# Tuning a nanobody against fumarase D

The target is fumarase D from Yersiniaceae, represented here by a short chain that may be one domain of the protein. The site is mostly helical, with nonpolar side chains set among charged and polar ones. The binder is a 126-residue nanobody, numbered sequentially along its chain.

Target sequence: MVDEKAANQDDVHAVIGYAVALLLEAERPVHLHEIAALLKHEAEKASNEVFKHNCLNALRLIAEKMN

Starting nanobody: QVQLVESGGGLVQAGGSLRLSCAASGRTSSISIMGWFRQAQGKEREFVATIIWMVGLAYYTNSVKGRFTISRDDATNTVYLQMNSLKPEDTAIYYCAALRRGTSLYTDKPEDFDYWGQGTQVTVSS

The predicted pose of the binder on its target:
């Protein structure tokens, strides 16, 4: 339990970077709201609980910066 | 355009270990996710483990967490599945699969994957 929360902060950052890379490859805008929308969509459809939590934690971090 | 070749399967006693390898060749720069699926006799093909190629993040089905580890070697375009503490219920044909970039951030559904290997048999005896 502790290992996933403590060790997965780097995983949260990795998911954000991966989302940016996907947007760039798809020639979509790279704005905070676009990253947040992608992460929200991916979290909603995810069947894997760990991936879903990584997306939701990434979304929270992005939302914090949007203020 | 991408070829996947599995190896490392075999017969092992319960509690034992095996390491599966999947070598990718061809247009490998287009791959975003690689994964392992398995199909036991008379059952549907099921998700075992995936790795997101760009960032090395790995995800597992619940029944193999803590026992199986997926990893990659960028230099050889090879994905591994280290299987420890094997149980008879792990007996199956194991398939390597790959997903092209641009389809989604993540999937573990077999119908979403673009490329498949021929499979390697893993048999765990009690």
């Amino acid at each position: 339990m502790v290992d996933e929360k403590a060790a997965n902060q780097d995983d949260v950052h990795a998911v954000i970077g991966y989302a940016v890379a996907l947007l760039l490859e798809a020639e979509r805008p790279v704005h905070l709201h676009e990253i947040a929308a992608l992460l929200k969509h991916e979290a909603e459809k995810a069947s894997n609980e760990v991936f879903k939590h990584n997306c939701l934690n990434a979304l929270r971090l992005i939302a914090e910066k949007m203020n | 355009q991408v070829q996947l070749v599995e190896s490392g399967g075999g017969l092992v006693q319960a509690g034992g270990s095996l390491r599966l390898s999947c070598a990718a060749s061809g247009r490998t720069s287009s791959i975003s996710i690689m994964g392992w699926f398995r199909q036991a006799q008379g059952k549907e093909r099921e998700f075992v483990a995936t790795i997101i190629w760009m960032v090395g993040l790995a995800y597992y089905t619940n029944s193999v967490k803590g026992r199986f580890t997926i990893s990659r070697d960028d230099a050889t375009n090879t994905v591994y599945l280290q299987m420890n503490s094997l149980k008879p219920e792990d007996t199956a044909i194991y398939y390597c699969a790959a997903l092209r970039r641009g389809t989604s951030l993540y999937t573990d559904k077999p119908e979403d994957f673009d490329y498949w290997g021929q499979g390697t048999q893993v048999t765990v005896s009690s």

Every structure and outcome here is computed, and none is measured.

At the start, the binder's CDR2 residues I52, M54, V55 and L57 cover target D11, A14, Y18 and A21. Binder Y59 and Y106 meet the area around target N48 and F51, while framework Y60 hydrogen-bonds to N48 through its backbone. In CDR3, L105 sits among target Y18, A19, L22, L38 and E42, and R101 pairs with target E25.

Edits are always to the binder, and the residues they contact are the target's. Each mutant is built on the best design so far and compared with it.

## 1. S32->T + R101->T

S32 in CDR1 grazes Y18, and R101 forms a salt bridge with E25. When both become threonine, the predicted complex is weaker.

T32 still grazes Y18, while T101 only brushes E25. Losing the charge pair with little to replace it may be the cost, though the edits cannot be separated.

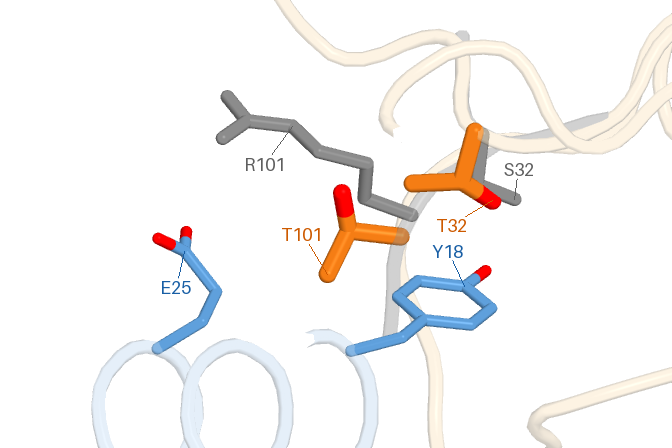
R101->T and S32->T near target Y18 and E25, with old side chains in gray, new ones in orange and target residues in blue. The close-ups each come from a single predicted structure, whose polar contacts are dashed; the text counts only contacts that most of the models share.

## 2. R101->Y + Y106->F

R101 pairs with E25, and Y106 in CDR3 rests against N48 and F51. The two edits loosen the modelled grip.

F106 keeps the same partners, and Y101 leans on E25 without a salt bridge. An uncharged ring may be a poor substitute beside that carboxylate.

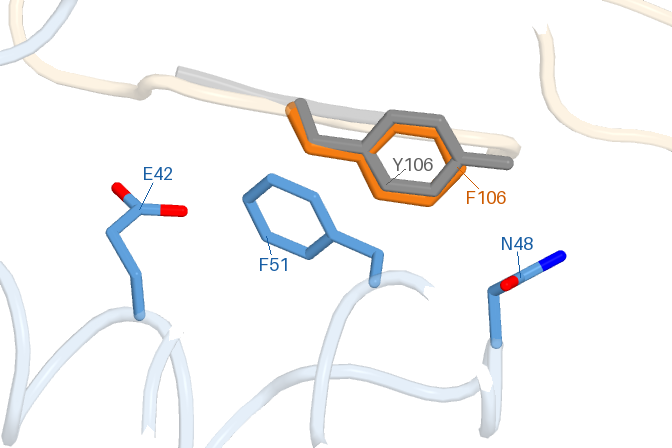
Y106->F with target E42, N48 and F51.

## 3. R101->G + G102->A

R101 holds the salt bridge, and its neighbor G102 has no lasting contact. Following these edits, the binder is predicted to bind more strongly, making this the best design so far.

G101 makes no stable contact, but A102 now lies against E25. The salt bridge is evidently dispensable. Perhaps glycine's flexibility lets the loop settle with the new methyl group against the helix.

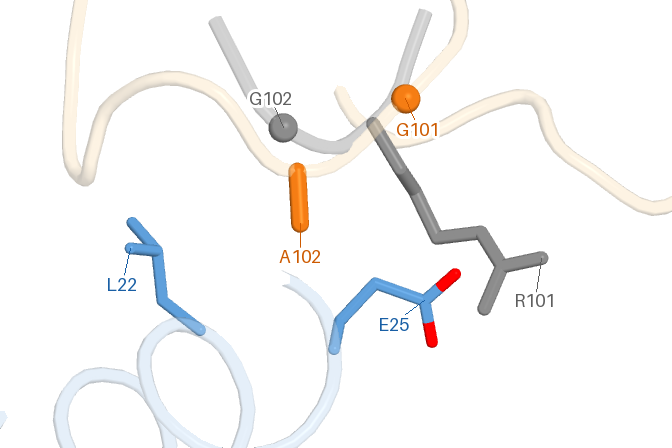
G102->A and R101->G with target L22 and E25.

## 4. S104->P + Y106->F

S104 in CDR3 hydrogen-bonds to E42 and K45, and Y106 meets N48 and F51. With these edits, the predicted complex is far weaker.

No reliable binding arrangement emerges. Proline removes the serine hydroxyl and restricts the backbone right beside L105, so it may distort the loop.

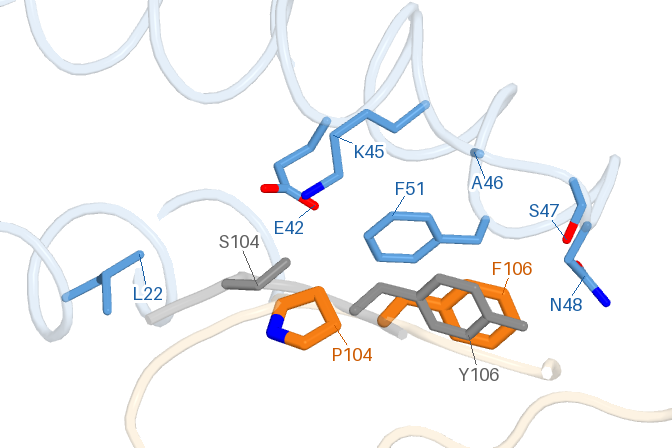
Y106->F and S104->P with target residues including E42, K45, N48 and F51.

## 5. I33->L + Y59->F

I33 in CDR1 has no persistent contact. Y59 in CDR2 lies against N48, V50 and F51 and hydrogen-bonds to N54. The pair of edits greatly loosens the computed grip.

L33 stays out of contact. F59 keeps the ring's packing but loses the bond to N54, and S104 loses its bond to E42. The missing tyrosine hydroxyl is the likely cause, although L33 could act indirectly.

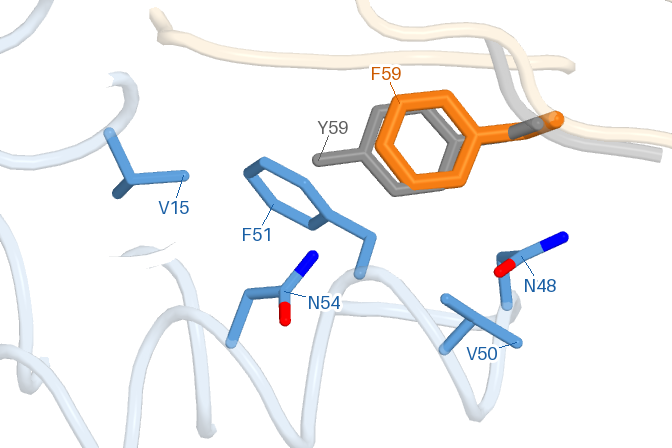
Y59->F with target V15, N48, V50, F51 and N54.

## 6. S32->Y + L105->S

S32 skims Y18. L105 nestles among Y18, A19, L22, E42 and F51, with a backbone hydrogen bond to E42. This mutant is expected to bind far more weakly.

Its placement on the target is uncertain. Serine probably leaves a largely nonpolar hollow unfilled, and the bulk of Y32 may add to the trouble.

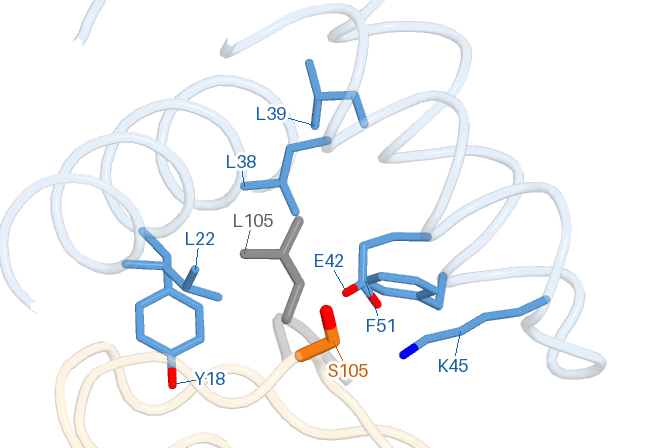
L105->S, laid onto the earlier design's pose, with target residues including Y18, L22, E42 and F51.

## 7. L105->Y + D108->A

L105 occupies that hollow, while D108 in CDR3 lightly touches S47 and N48. When these edits are introduced, the modelled complex is much weaker.

No dependable pose is found. A long, rigid tyrosine with a polar tip may not fit where leucine does, and losing D108 could also unsettle the loop.

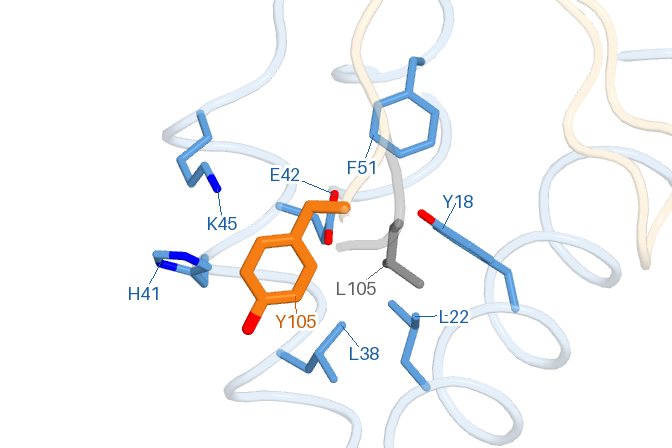
L105->Y with target residues including Y18, L22, L38, E42 and F51.

## 8. Y59->L + Y106->A

Both tyrosines contact N48 and F51, and Y59 also reaches V50 and N54. Replacing them sharply loosens the predicted grip.

The binder has no well-defined position. Removing both rings presumably strips away much of the packing around F51, along with the bond to N54.

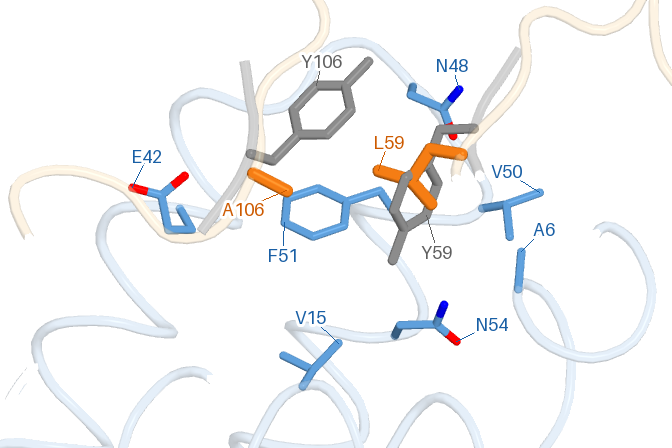
Y59->L and Y106->A with target residues including N48, V50, F51 and N54.

## 9. G101->R + Y106->F

G101 has no regular partner, and Y106 sits against N48 and F51. Following these edits, predicted binding is stronger, and both are carried forward.

F106 keeps both contacts, suggesting that the ring is enough here. R101 only brushes E25. D108 gains a hydrogen bond to S47, while S104 loses its bonds to E42 and K45 and Y59 leaves N48. These shifts do not clearly explain the gain.

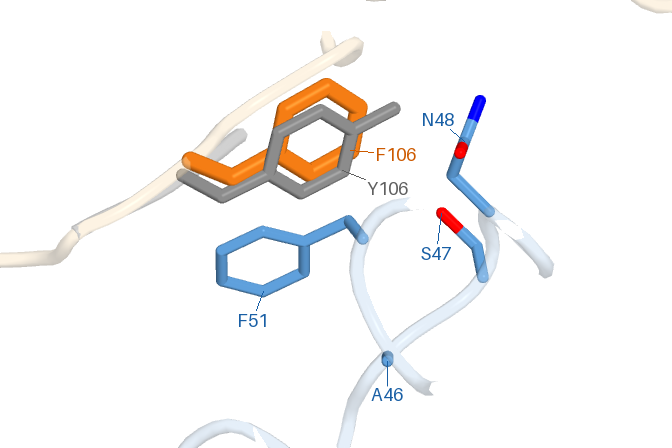
Y106->F with target A46, S47, N48 and F51.

## 10. I33->V + I52->L

I33 now grazes Y18, and I52 in CDR2 presses against it. With these conservative swaps, the computed complex is weaker.

Both new residues keep those contacts, and R101 even regains its salt bridge with E25. The contacts do not account for the drop, though side-chain shape around Y18 may matter.

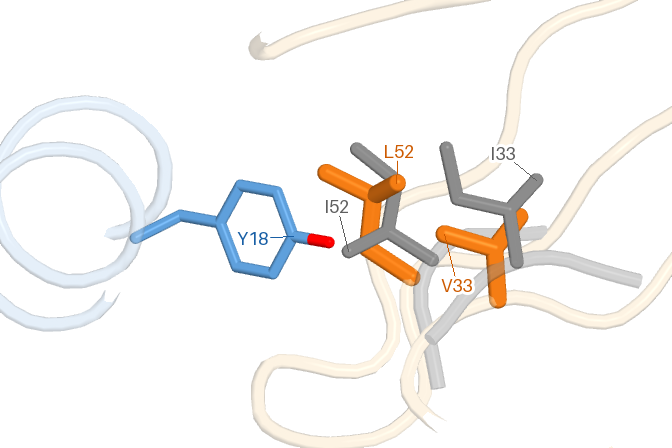
I52->L and I33->V with target Y18.

## 11. Y59->D + A102->D

Y59 meets V50 and F51 and bonds to N54, while A102 skims Y18 and L22. Two aspartates leave the modelled grip far looser.

No convincing pose remains. Each edit puts a negative charge against nonpolar surface, and D102 may also be repelled by nearby E25.

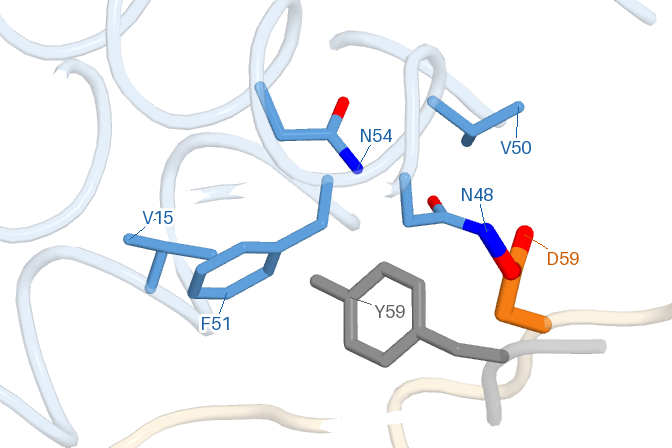
Y59->D with target V15, N48, V50, F51 and N54.

## 12. Y59->R + R101->I

Y59 spans V50, F51 and N54, and R101 just reaches E25. Following the edits, the binder is predicted to bind much more weakly.

The complex cannot be modelled with confidence. Arginine can donate hydrogen bonds, but probably cannot reproduce tyrosine's fit against V50 and F51. The share due to I101 is unknown.

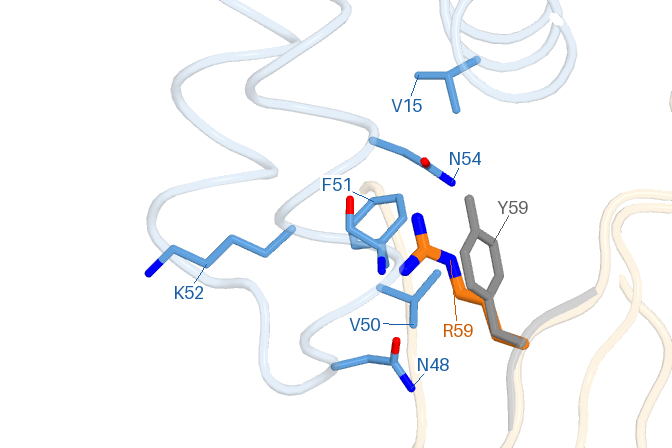
Y59->R, laid onto the earlier design's pose, with target residues including V50, F51 and N54.

## 13. R101->G + A102->I

R101 brushes E25, and A102 makes light contact with Y18 and L22. When these edits are introduced, the predicted complex is tighter. This becomes the best design so far, with F106 retained.

I102 settles against Y18, A21, L22 and E25, and its backbone hydrogen-bonds to E25. S104 recovers its bond to E42, while D108 loses its bond to S47. Isoleucine seems to cover surface that alanine hardly reaches, perhaps helped by the flexible G101.

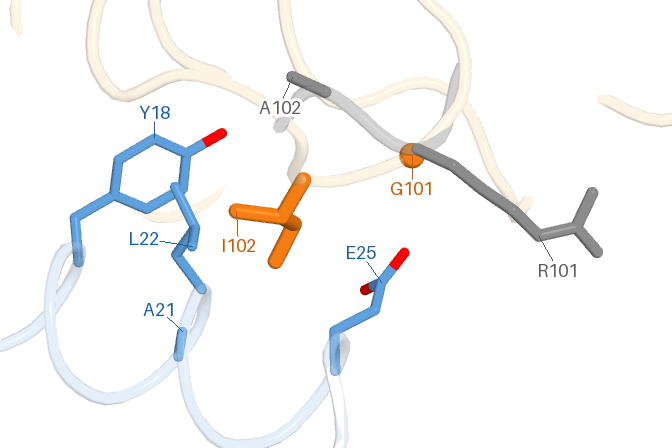
A102->I and R101->G with target Y18, A21, L22 and E25.

## 14. V55->S + L105->F

V55 in CDR2 covers A14, and L105 sits among Y18, A19, L22, E42 and F51. The edits greatly loosen the predicted grip.

F105 reaches further, adding V15, L38 and L39, but the bonds from I102 to E25 and S104 to E42 disappear. S55 only grazes A14. The larger ring may displace CDR3 while serine gives up nonpolar packing, so wider contact need not mean a better fit.

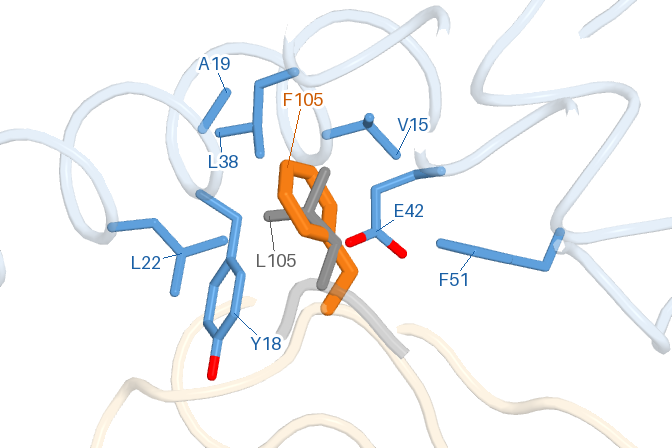
L105->F with target residues including V15, Y18, L22, L38 and F51.

## 15. S32->Y + F106->N

S32 lightly touches Y18, and F106 rests on N48 and F51. Following these edits, expected binding is far weaker.

The model finds no trustworthy arrangement. A small polar amide is probably a poor partner for F51, though Y32 may contribute too.

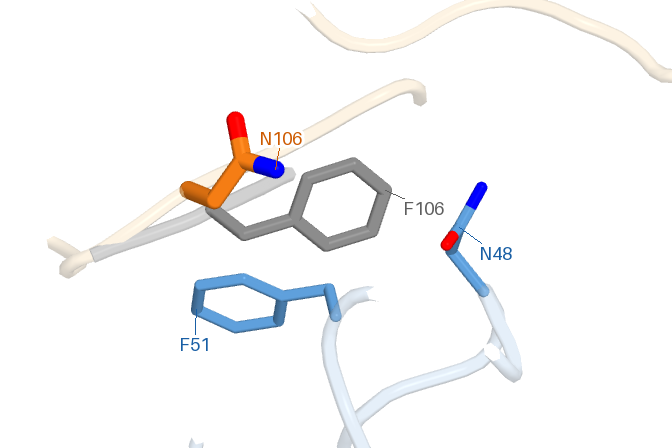
F106->N with target N48 and F51.

## 16. Y59->N + L105->T

Y59 bonds to N54 beside V50 and F51, and L105 fills the hollow by Y18 and L22. With both replaced, the computed complex is much weaker.

The pose is again uncertain. Both new side chains are shorter and polar, and likely leave gaps on either side of F51.

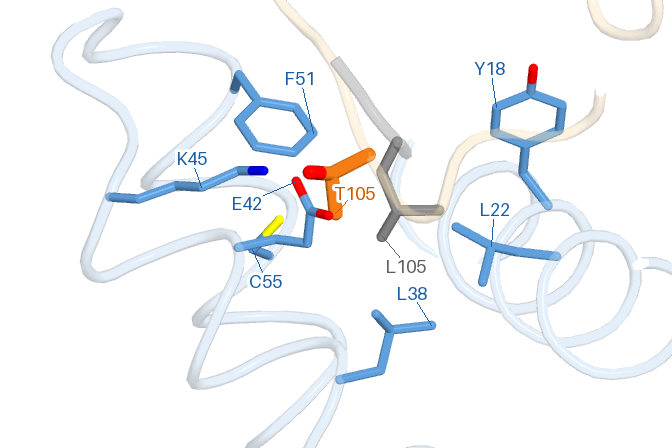
L105->T, laid onto the earlier design's pose, with target residues including Y18, L22, E42 and F51.

## 17. I52->W + F106->L

I52 lies against Y18, and F106 against N48 and F51. These edits leave the modelled grip far looser.

No credible docking emerges, although both residues remain hydrophobic. Tryptophan may crowd Y18, and leucine lacks a flat face to offer F51.

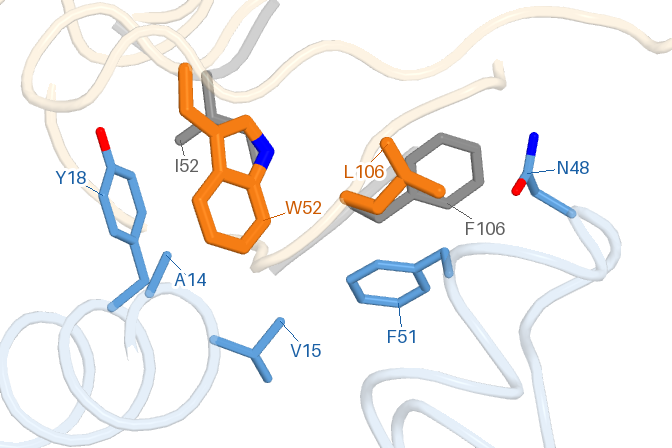
F106->L and I52->W with target A14, V15, Y18, N48 and F51.

## 18. I33->V + I102->L

I33 skims Y18. I102 contacts Y18, A21, L22 and E25, with a backbone bond to E25. Following the edits, the binder is predicted to bind more weakly.

L102 keeps the packing partners but loses that bond, and S104 loses its bond to E42. Isoleucine's branching may position the loop better. However, V33 also appears in mutant 10, so it could share the blame.

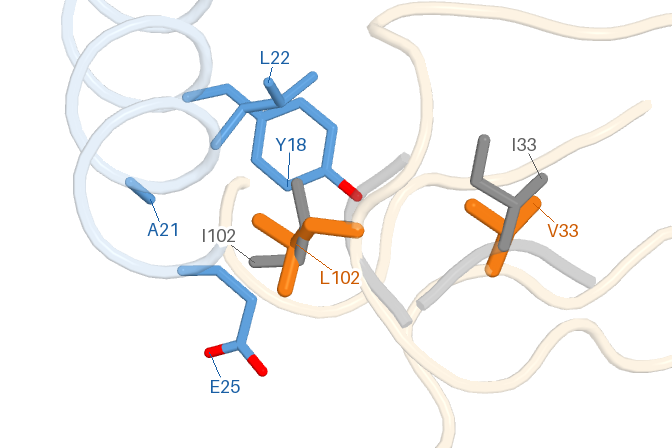
I102->L and I33->V with target Y18, A21, L22 and E25.

## The best design

Mutant 13 is the best overall, differing from the start by R101->G + G102->I + Y106->F. Its interface is modelled with confidence, and its predicted binding is far stronger than the starting design's.

Final sequence: QVQLVESGGGLVQAGGSLRLSCAASGRTSSISIMGWFRQAQGKEREFVATIIWMVGLAYYTNSVKGRFTISRDDATNTVYLQMNSLKPEDTAIYYCAALRGITSLFTDKPEDFDYWGQGTQVTVSS

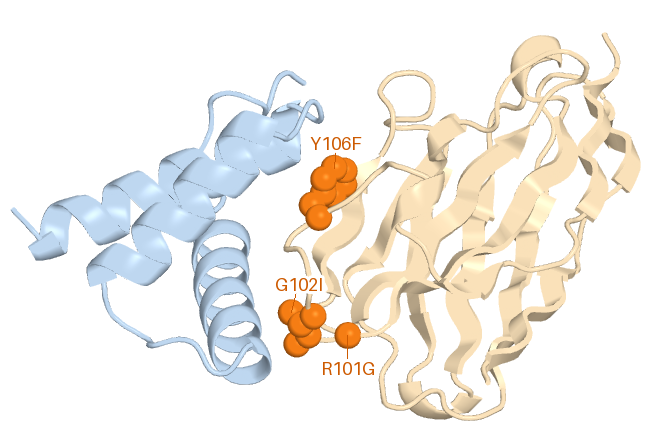
The whole final complex, with the target in pale blue, the binder in pale orange and side chains that differ from the start as orange spheres.

## What this target wants

Since every mutant carries paired edits, preferences at single positions are inferences. The predictions favor shape-matched nonpolar side chains around target Y18, L22 and F51. In the binder, that means leucine at 105, isoleucine at 102 beside a flexible G101, and an aromatic ring at 106, with phenylalanine in the best design. Position 59 appears to need tyrosine, whose ring meets target V50 and F51 while its hydroxyl can reach N54.

Binder I52, M54, V55 and L57 supply the remaining nonpolar cover along the helix bearing target A14 and Y18. Hydrogen bonds from binder Y60 to target N48 and from binder S104 to target E42 complete the interface. A salt bridge to target E25 is optional.

The predictions argue against aromatic or small polar residues at binder position 105, replacing Y59 and removing the ring at 106. Proline at 104, negative charge at 102 and extra bulk at 52 also look best avoided.